# Fitting a minibinder to a DUF2267 domain-containing protein

How do you cover a surface that is greasy in the middle and charged at its edges? This site on a DUF2267 domain-containing protein offers a tryptophan, leucines and alanines, bordered by arginines and a loop with exposed backbone groups. A partner has to bury the nonpolar patch without stranding the polar atoms around it.

The target sequence: MRWDAFLEQVQERGQYATPQEAERSARTVLALLGAHLVGEVRAELAARLPETFAVILLNPLQATEPLSPERFVRATAAWIEGATERTAAWDVSAVLSVAADAAGEDLTHRILLQLPPGYDLLFGHPET

Our starting point, a 93-residue minibinder: HMDKIKELKSLLEELRQVLKEYDPDDINFRMLVALFIVDIEDIIEELEDDDDDDVDEEMKEIIADFMEELQEEFPDQYKESPNLVKKLKEVLQ

Folding the sequences together gives this model.
């Protein structure tokens, strides 16, 4: 997926007022996701993303312990200045659902197998 | 133990201030601090809910691991964050 198309989808999905806000959310969420993925699954997802986001996903820092979906949202909230758990949950779903669209059904299923239970809800569209 | 909770809440405030002032493009540092914030929040909740001996040992291990990684991977930030380092050491005591 092209960089401008991916970011535009994130901006639309998350209803961000600016592309800068969409990019900030995408960088944060993809960095956290990449810390949980390993091997071919992470590389295959990176290959379906624009290069700048692929580099973030492939960041070498790994989580020492996998985050539950709740803790993933809380880490996003801690990362983003001014975020609450509610706005971070929105940001997470906005980015992960666009990443799932880029990955397609089979790769998304394989990604979910590397994550703790409950992430399927975060890969859905944010609730309106 | 209420004093410990107050120390941890003060540490959270300092961690959030460090993130506010730090380079937003440094993914590795921000991830380290964000994950640590989540760990500290969980410890506070455990201390508010439960008896403290096992939580105290878990807390000290988490803080010591964070300080080690901060020193090893982000030595300039360790040096330039004396208030954060002071609060970390106070909680470890």
């Amino acid at each position: 997926m092209r960089w401008d198309a991916f970011l535009e989808q994130v901006q639309e999905r998350g209803q961000y007022a600016t592309p800068q806000e969409a990019e900030r959310s995408a960088r944060t969420v993809l960095a956290l996701l990449g810390a949980h993925l390993v091997g071919e699954v992470r590389a295959e997802l990176a290959a379906r993303l624009p290069e700048t986001f692929a580099v973030i996903l492939l960041n070498p820092l790994q989580a020492t312990e996998p985050l539950s979906p709740e803790r993933f949202v809380r880490a996003t909230a801690a990362w983003i200045e001014g975020a609450t758990e509610r706005t971070a949950a929105w940001d997470v779903s906005a980015v992960l659902s666009v990443a799932a669209d880029a990955a397609g059904e089979d790769l998304t299923h394989r990604i979910l197998l590397q994550l703790p239970p409950g992430y399927d809800l975060l890969f859905g569209h944010p609730e309106t | 133990h209420m004093d410990k909770i107050k120390e941890l809440k003060s540490l959270l405030e300092e961690l959030r201030q460090v993130l506010k002032e730090y380079d937003p493009d440094d993914i590795n540092f921000r991830m380290l601090v964000a994950l640590f914030i989540v760990d500290i929040e969980d410890i506070i909740e455990e201390l508010e809910d439960d008896d403290d001996d096992d939580v105290d040992e878990e807390m000290k291990e988490i803080i010591a691991d964070f300080m080690e990684e901060l020193q090893e991977e982000f030595p300039d930030q360790y040096k330039e964050s004396p208030n954060l380092v002071k609060k970390l050491k106070e909680v470890l005591q």

Every structure and binding effect we will see is computed, and none is measured. The binder makes most of its contacts through helix 2. A script chooses the substitutions, and we compare each variant with the template, meaning the best design so far.

## 1. p.Leu35His+p.Glu41Tyr

We begin on binder helix 2, where Leu35 rests against target Leu67 and Glu41 forms a salt bridge with target Arg74. The variant is predicted to impair binding severely, and it yields no reliable pose. Putting a polar ring beside leucine and removing a charge partner could both be costly, but we cannot separate the effects.

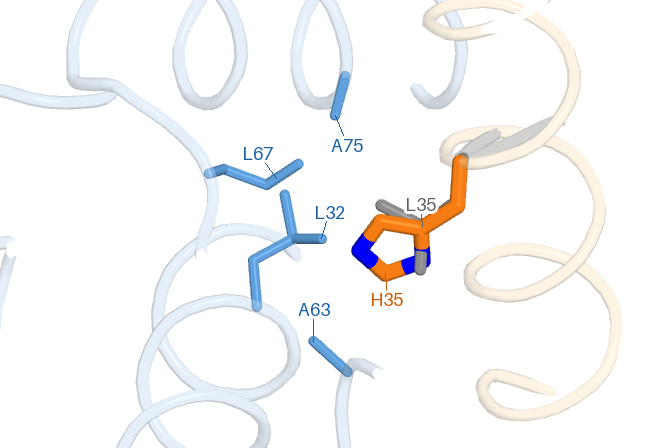
The p.Leu35His substitution, overlaid on the template's pose near target Leu32, Leu67 and Ala75, with the old side chain gray, the new one orange and target residues blue. Each close-up shows one of several predicted models, with close polar atoms joined by dashes; the text goes by what most predictions agree on, which may be fewer bonds.

## 2. p.Asn28Glu+p.Glu41Asp

Binder Asn28 hydrogen-bonds to Asn59 and touches Leu61 in the target's loop, while Glu41 pairs with target Arg74. Again, a large impairment of binding is predicted. Glu28 keeps only a packing contact with Asn59. Asp41 hardly reaches Arg74, and binder Val38 loses its backbone hydrogen bond to that arginine. Aspartate preserves the charge, but it may be one carbon too short.

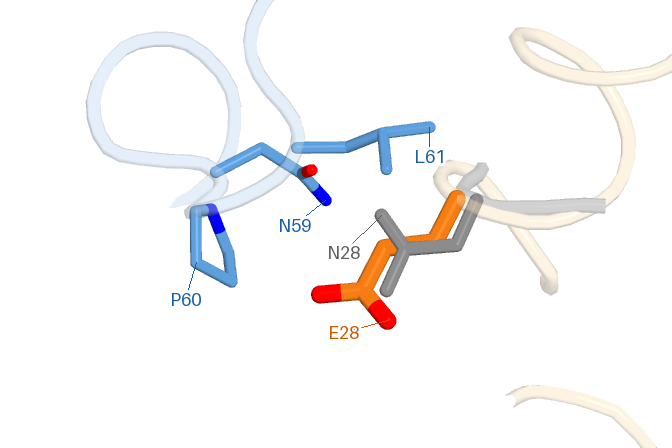
The p.Asn28Glu substitution beside target Asn59, Pro60 and Leu61.

## 3. p.Ile27Tyr+p.Ala34Tyr+p.Glu41Asp

Binder Ile27 and Ala34 both lie against target Trp79, and Glu41 bridges to target Arg74. This combination is predicted to impair binding greatly. With no trustworthy pose we can only infer a cause: the tyrosines may crowd the tryptophan, adding to any cost of the shorter acid.

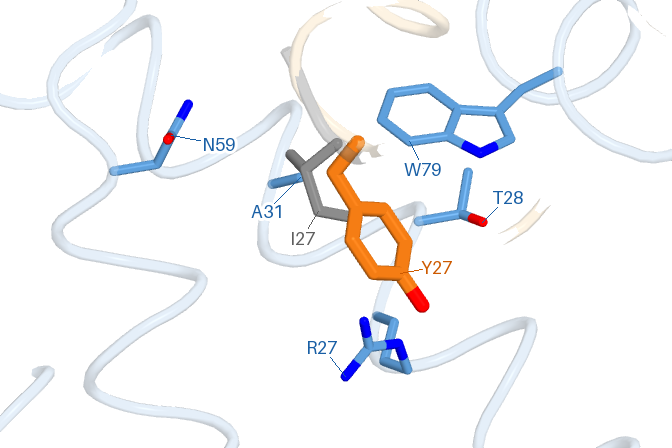
The p.Ile27Tyr substitution, overlaid on the template's pose near target Arg27, Ala31, Asn59 and Trp79.

## 4. p.Asp25Tyr+p.Leu35Ile

Asp25, in a binder loop, makes a salt bridge with target Arg27, and Leu35 touches target Leu67. The pair is predicted to improve binding, so this variant becomes the template.

Tyr25 now lies against Arg27, Ile35 keeps the Leu67 contact, and binder Ile27 gains one with target Asn59. An aromatic ring can be a good neighbour for arginine, while isoleucine stays hydrophobic with a different shape. Either could account for the gain.

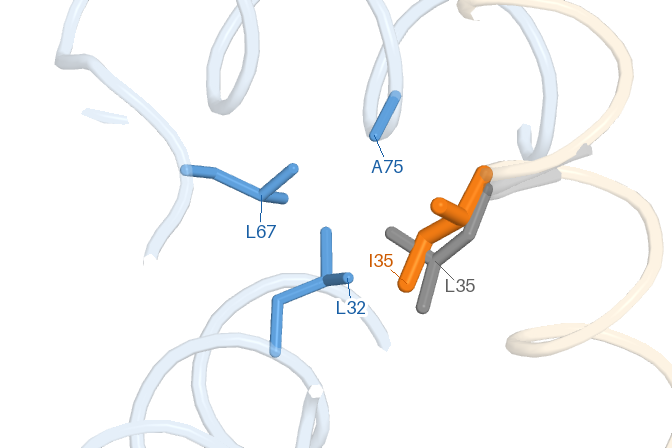
The p.Leu35Ile substitution among target Leu32, Leu67 and Ala75.

## 5. p.Lys20Glu+p.Arg30Tyr+p.Ile37Ala

Lys20, on binder helix 1, touches target Glu81. Arg30 lies on target Trp79 and hydrogen-bonds to its backbone, and Ile37 covers target Ala78. Binding is predicted to be much impaired.

Glu20 puts a negative charge beside Glu81, Tyr30 keeps the packing without the hydrogen bond, and Ala37 scarcely meets Ala78. Other binder residues gain contacts, but Tyr25 leaves target Arg27. Repulsion and lost hydrophobic cover are plausible contributors.

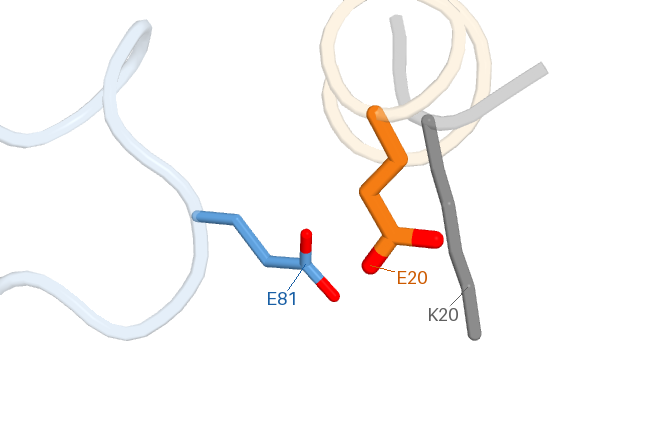
The p.Lys20Glu substitution next to target Glu81.

## 6. p.Ile35Glu+p.Glu41His

Binder Ile35 sits against target Leu67, and Glu41 pairs with target Arg74. The prediction is a severe impairment of binding, with no dependable pose. Burying a carboxylate beside leucine is probably expensive, and histidine cannot supply the negative charge that arginine favors.

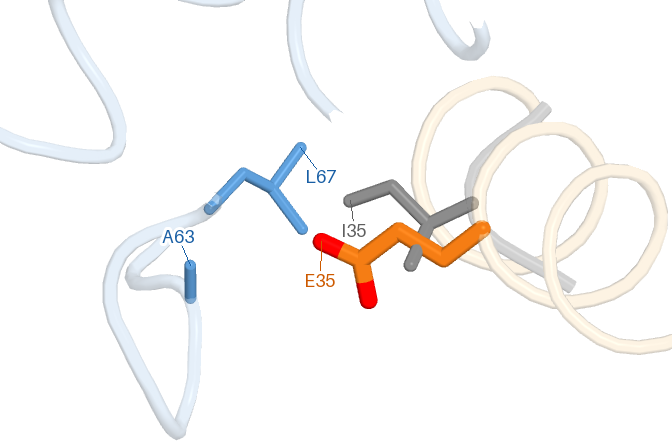
The p.Ile35Glu substitution near target Ala63 and Leu67.

## 7. p.Tyr25Arg+p.Ile27Leu

In the template, Tyr25 leans on target Arg27, while Ile27 touches target Ala31, Ile56, Asn59 and Trp79. These substitutions are predicted to leave binding essentially unchanged, and we keep the template.

Arg25 finds no steady partner, and Leu27 retains Ile56 and Trp79. The tyrosine contact may therefore be dispensable, unless leucine compensates for its loss.

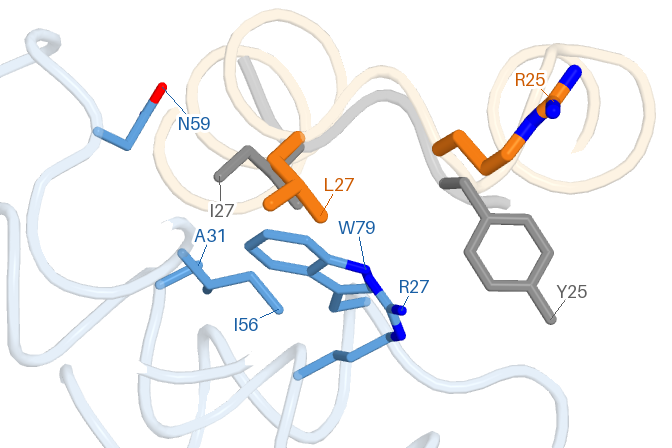
The p.Tyr25Arg and p.Ile27Leu substitutions with target Arg27, Ala31, Ile56, Asn59 and Trp79.

## 8. p.Ile27Met+p.Glu41Leu

Here we change binder Ile27, which sits between target Ile56 and Trp79, together with Glu41, the partner of target Arg74. The variant is predicted to impair binding.

Met27 keeps most of its neighbours, trading target Asn59 for Arg27. Leu41 only grazes Arg74, and binder Arg30 loses its hydrogen bond to the target's Trp79 backbone. The missing salt bridge is a likely cause, though methionine may contribute.

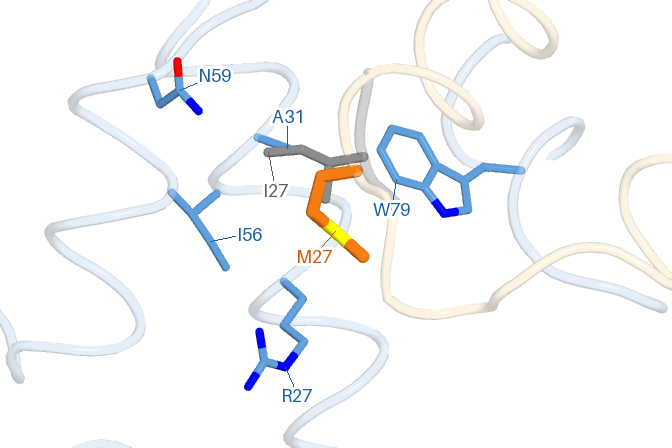
The p.Ile27Met substitution among target Arg27, Ala31, Ile56, Asn59 and Trp79.

## 9. p.Asp39Asn+p.Asp42Ser

Now consider the other acids on binder helix 2. Asp39 pairs with target Arg71, and Asp42 with both Arg71 and Arg74. Neutralizing them is predicted to impair binding.

Asn39 and Ser42 each hydrogen-bond to Arg71, and binder Glu45 takes over from Glu41 at Arg74. Polar contacts survive, then, but neutral groups seem an incomplete replacement for charge.

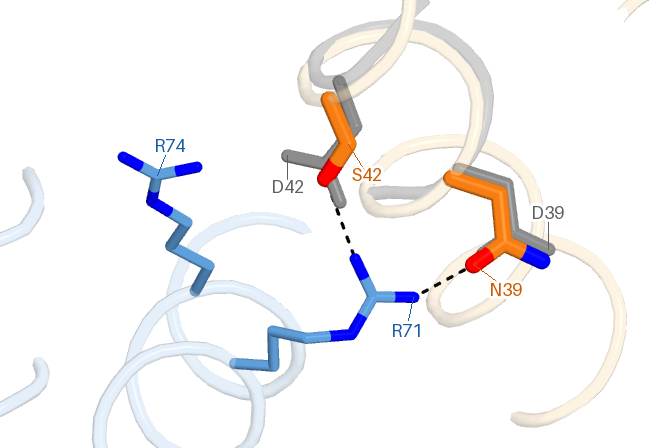
The p.Asp39Asn and p.Asp42Ser substitutions facing target Arg71 and Arg74.

## 10. p.Lys20Ala+p.Asn28Trp+p.Glu41Pro

Binder Lys20 touches target Glu81, Asn28 hydrogen-bonds to target Asn59, and Glu41 bridges to target Arg74. Together, the substitutions are predicted to impair binding heavily.

Trp28 spreads across target Ala31, Val55, Ile56, Asn59 and Pro60, while Ala20 and Pro41 have no steady contacts. Proline also lacks the backbone NH that a helix needs, so it may distort helix 2. Whatever the new packing offers, it does not make up for the losses.

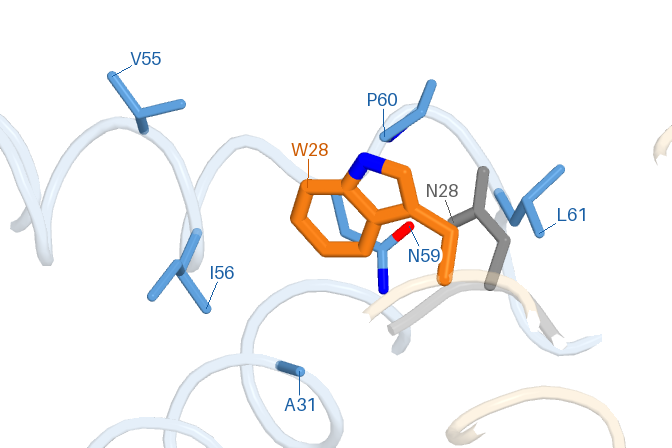
The p.Asn28Trp substitution with target Ala31, Val55, Ile56, Asn59, Pro60 and Leu61.

## 11. p.Ile27Met+p.Ile37Ala

Both binder isoleucines cover nonpolar surface, Ile27 around target Ile56 and Trp79, and Ile37 at target Ala78. Impaired binding is the prediction.

Met27 settles much as before, Ala37 barely reaches Ala78, and binder Asn28 trades its hydrogen bond to target Asn59 for contact with Pro60. Trimming position 37 probably leaves a gap, but neither substitution appears alone.

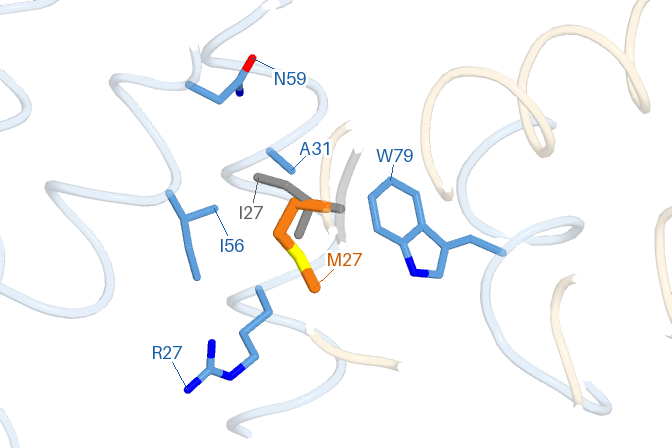
The p.Ile27Met substitution near target Arg27, Ile56, Asn59 and Trp79.

## 12. p.Asn28Arg+p.Val38Ala+p.Glu41Trp

Binder Asn28 meets the target loop at Asn59 and Leu61. Val38 nestles among target Arg71, Arg74 and Ala75, and Glu41 pairs with Arg74. The variant is predicted to impair binding sharply, and no credible pose emerges. Lost valine packing, a missing salt bridge and a long cation at the loop could each play a part.

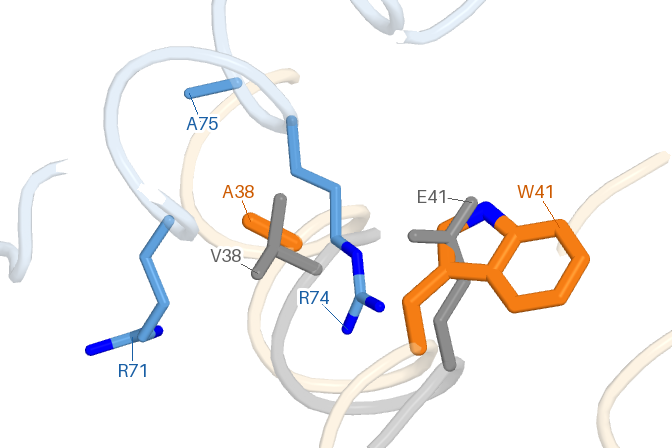
The p.Val38Ala and p.Glu41Trp substitutions beside target Arg71, Arg74 and Ala75.

## 13. p.Ile27Trp+p.Asn28Tyr+p.Val38Asp

Binder Ile27 contacts target Trp79, Asn28 bonds to target Asn59, and Val38 lies over target Ala75 and the flanking arginines. We see a large predicted impairment of binding, again without a reliable pose. Adjacent aromatic residues may be too bulky. Aspartate might seem suited to the arginines, but it would probably be partly buried in valine's place.

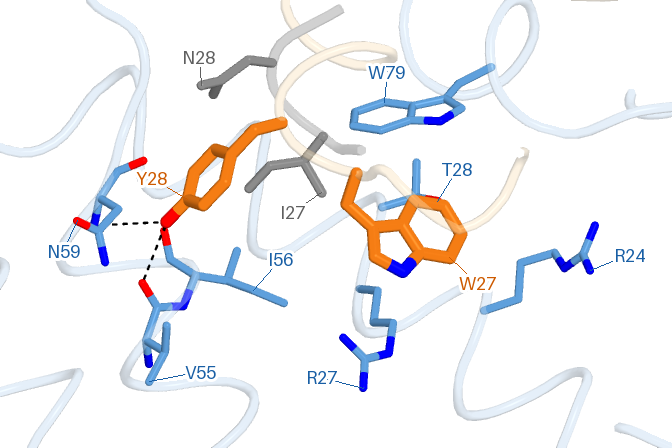
The p.Ile27Trp and p.Asn28Tyr substitutions near target Arg27, Ile56, Asn59 and Trp79.

## 14. p.Met31Tyr+p.Glu41Asp

Binder Met31 occupies the middle of the patch, touching target Ala31, Leu32, Ala35, Leu61 and Trp79. Glu41 pairs with target Arg74. This pair is predicted to impair binding.

Tyr31 keeps most of those contacts, exchanging target Ala31 for Ala63, while Asp41 again falls short of Arg74. The lost salt bridge could explain the result, so tyrosine's own effect remains uncertain.

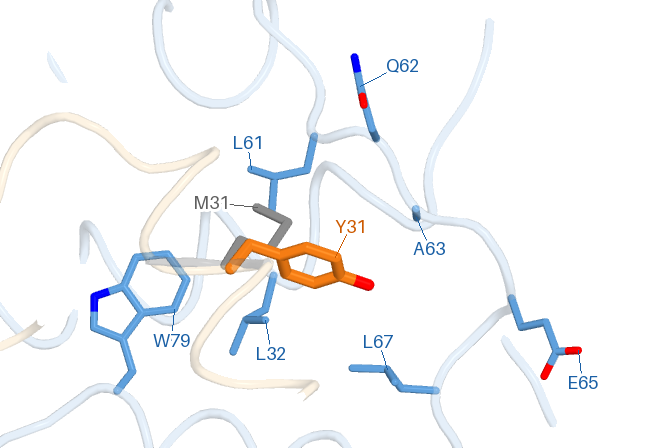
The p.Met31Tyr substitution among target Leu32, Leu61, Ala63 and Trp79.

## 15. p.Arg30Asn+p.Glu69Arg+p.Asp76Lys

Binder Arg30 lies on target Trp79 and bonds to its backbone. Glu69 on helix 3 and Asp76 on helix 4 have no steady target contacts. The variant is predicted to improve binding and becomes our template.

Asn30 still touches Trp79, without the hydrogen bond. Arg69 reaches the backbone of target Gln62, while Lys76 remains unpartnered. Binder Asn28 now hydrogen-bonds to the backbone of target Asn59 and Leu61, and Tyr25 to target Arg27, although binder Ile27 loses some packing. A firmer hold on the loop may explain the gain, but no single substitution can claim it.

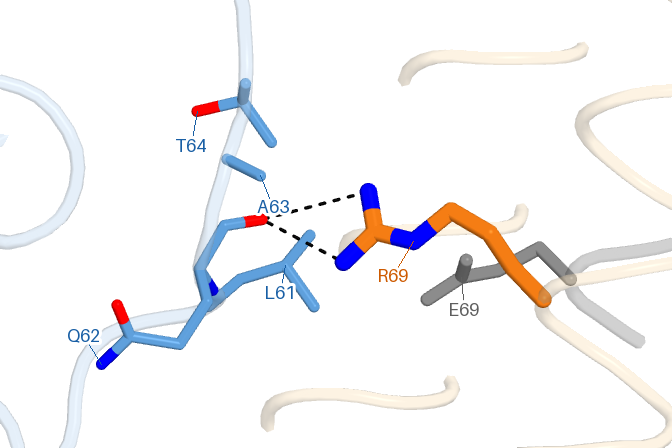
The p.Glu69Arg substitution beside target Leu61, Gln62, Ala63 and Thr64.

## 16. p.Ile27Asp+p.Met31Ile+p.Asp49Ala

In this template, Ile27 touches target Trp79, Met31 sits among target Ala31, Leu32, Leu61 and Trp79, and Asp49 has no steady partner. Binding is predicted to be impaired.

Ile31 keeps the same neighbours, and Ala49 makes no lasting contact. Asp27 gains a salt bridge with target Arg27 and touches Ile56, but leaves Trp79. Binder Ala34 also slips from Trp79 to target Ala75, and Tyr25 loses its hydrogen bond to Arg27. The new ion pair may not repay uncovering the tryptophan.

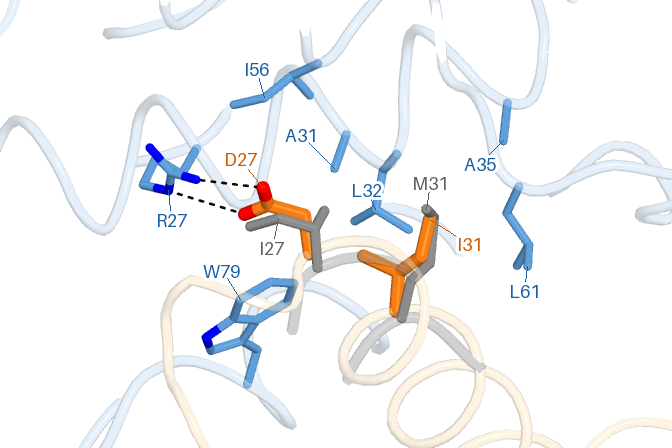
The p.Ile27Asp and p.Met31Ile substitutions with target Arg27, Leu32, Ile56, Leu61 and Trp79.

## What this target wants

The best design is variant 15, carrying p.Asp25Tyr+p.Arg30Asn+p.Leu35Ile+p.Glu69Arg+p.Asp76Lys. It is predicted to improve binding greatly over the start, and its modelled interface is confident.

Its sequence: HMDKIKELKSLLEELRQVLKEYDPYDINFNMLVAIFIVDIEDIIEELEDDDDDDVDEEMKEIIADFMERLQEEFPKQYKESPNLVKKLKEVLQ

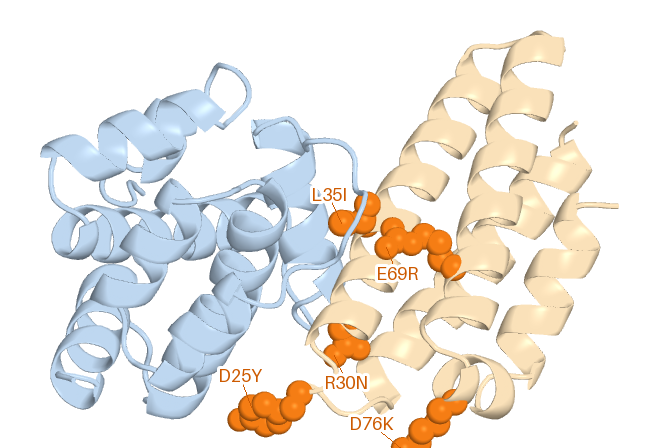
The final complex, with the target pale blue, the binder pale orange and side chains that differ from the start as orange spheres.

Because the substitutions come in groups, the lessons for single positions are inferences. The predictions favor a compact hydrophobic face on helix 2. Binder Ile27, Met31 and Ala34 cover target Trp79, Ile35 meets target Leu32 and Leu67, Ile37 covers target Ala78, and Val38 sits over target Ala75. Leucine appears tolerated at binder position 27.

Beside that face, they favor acids at binder positions 39, 41 and 42, opposite target Arg71 and Arg74. Glutamate's reach seems valuable at 41, since every variant replacing it is predicted to impair binding. Hydrogen-bond donors, binder Asn28 and Arg69, suit the target's loop backbone. At the rim, binder Tyr25 bonds to target Glu23 and Arg27, though position 25 appears more forgiving.

The predictions argue against large aromatic residues at binder positions 27, 28 and 34, acids in the hydrophobic face, and shrinking 37 or 38 to alanine. They also disfavor proline within helix 2, and an acid in place of binder Lys20, where it would face target Glu81.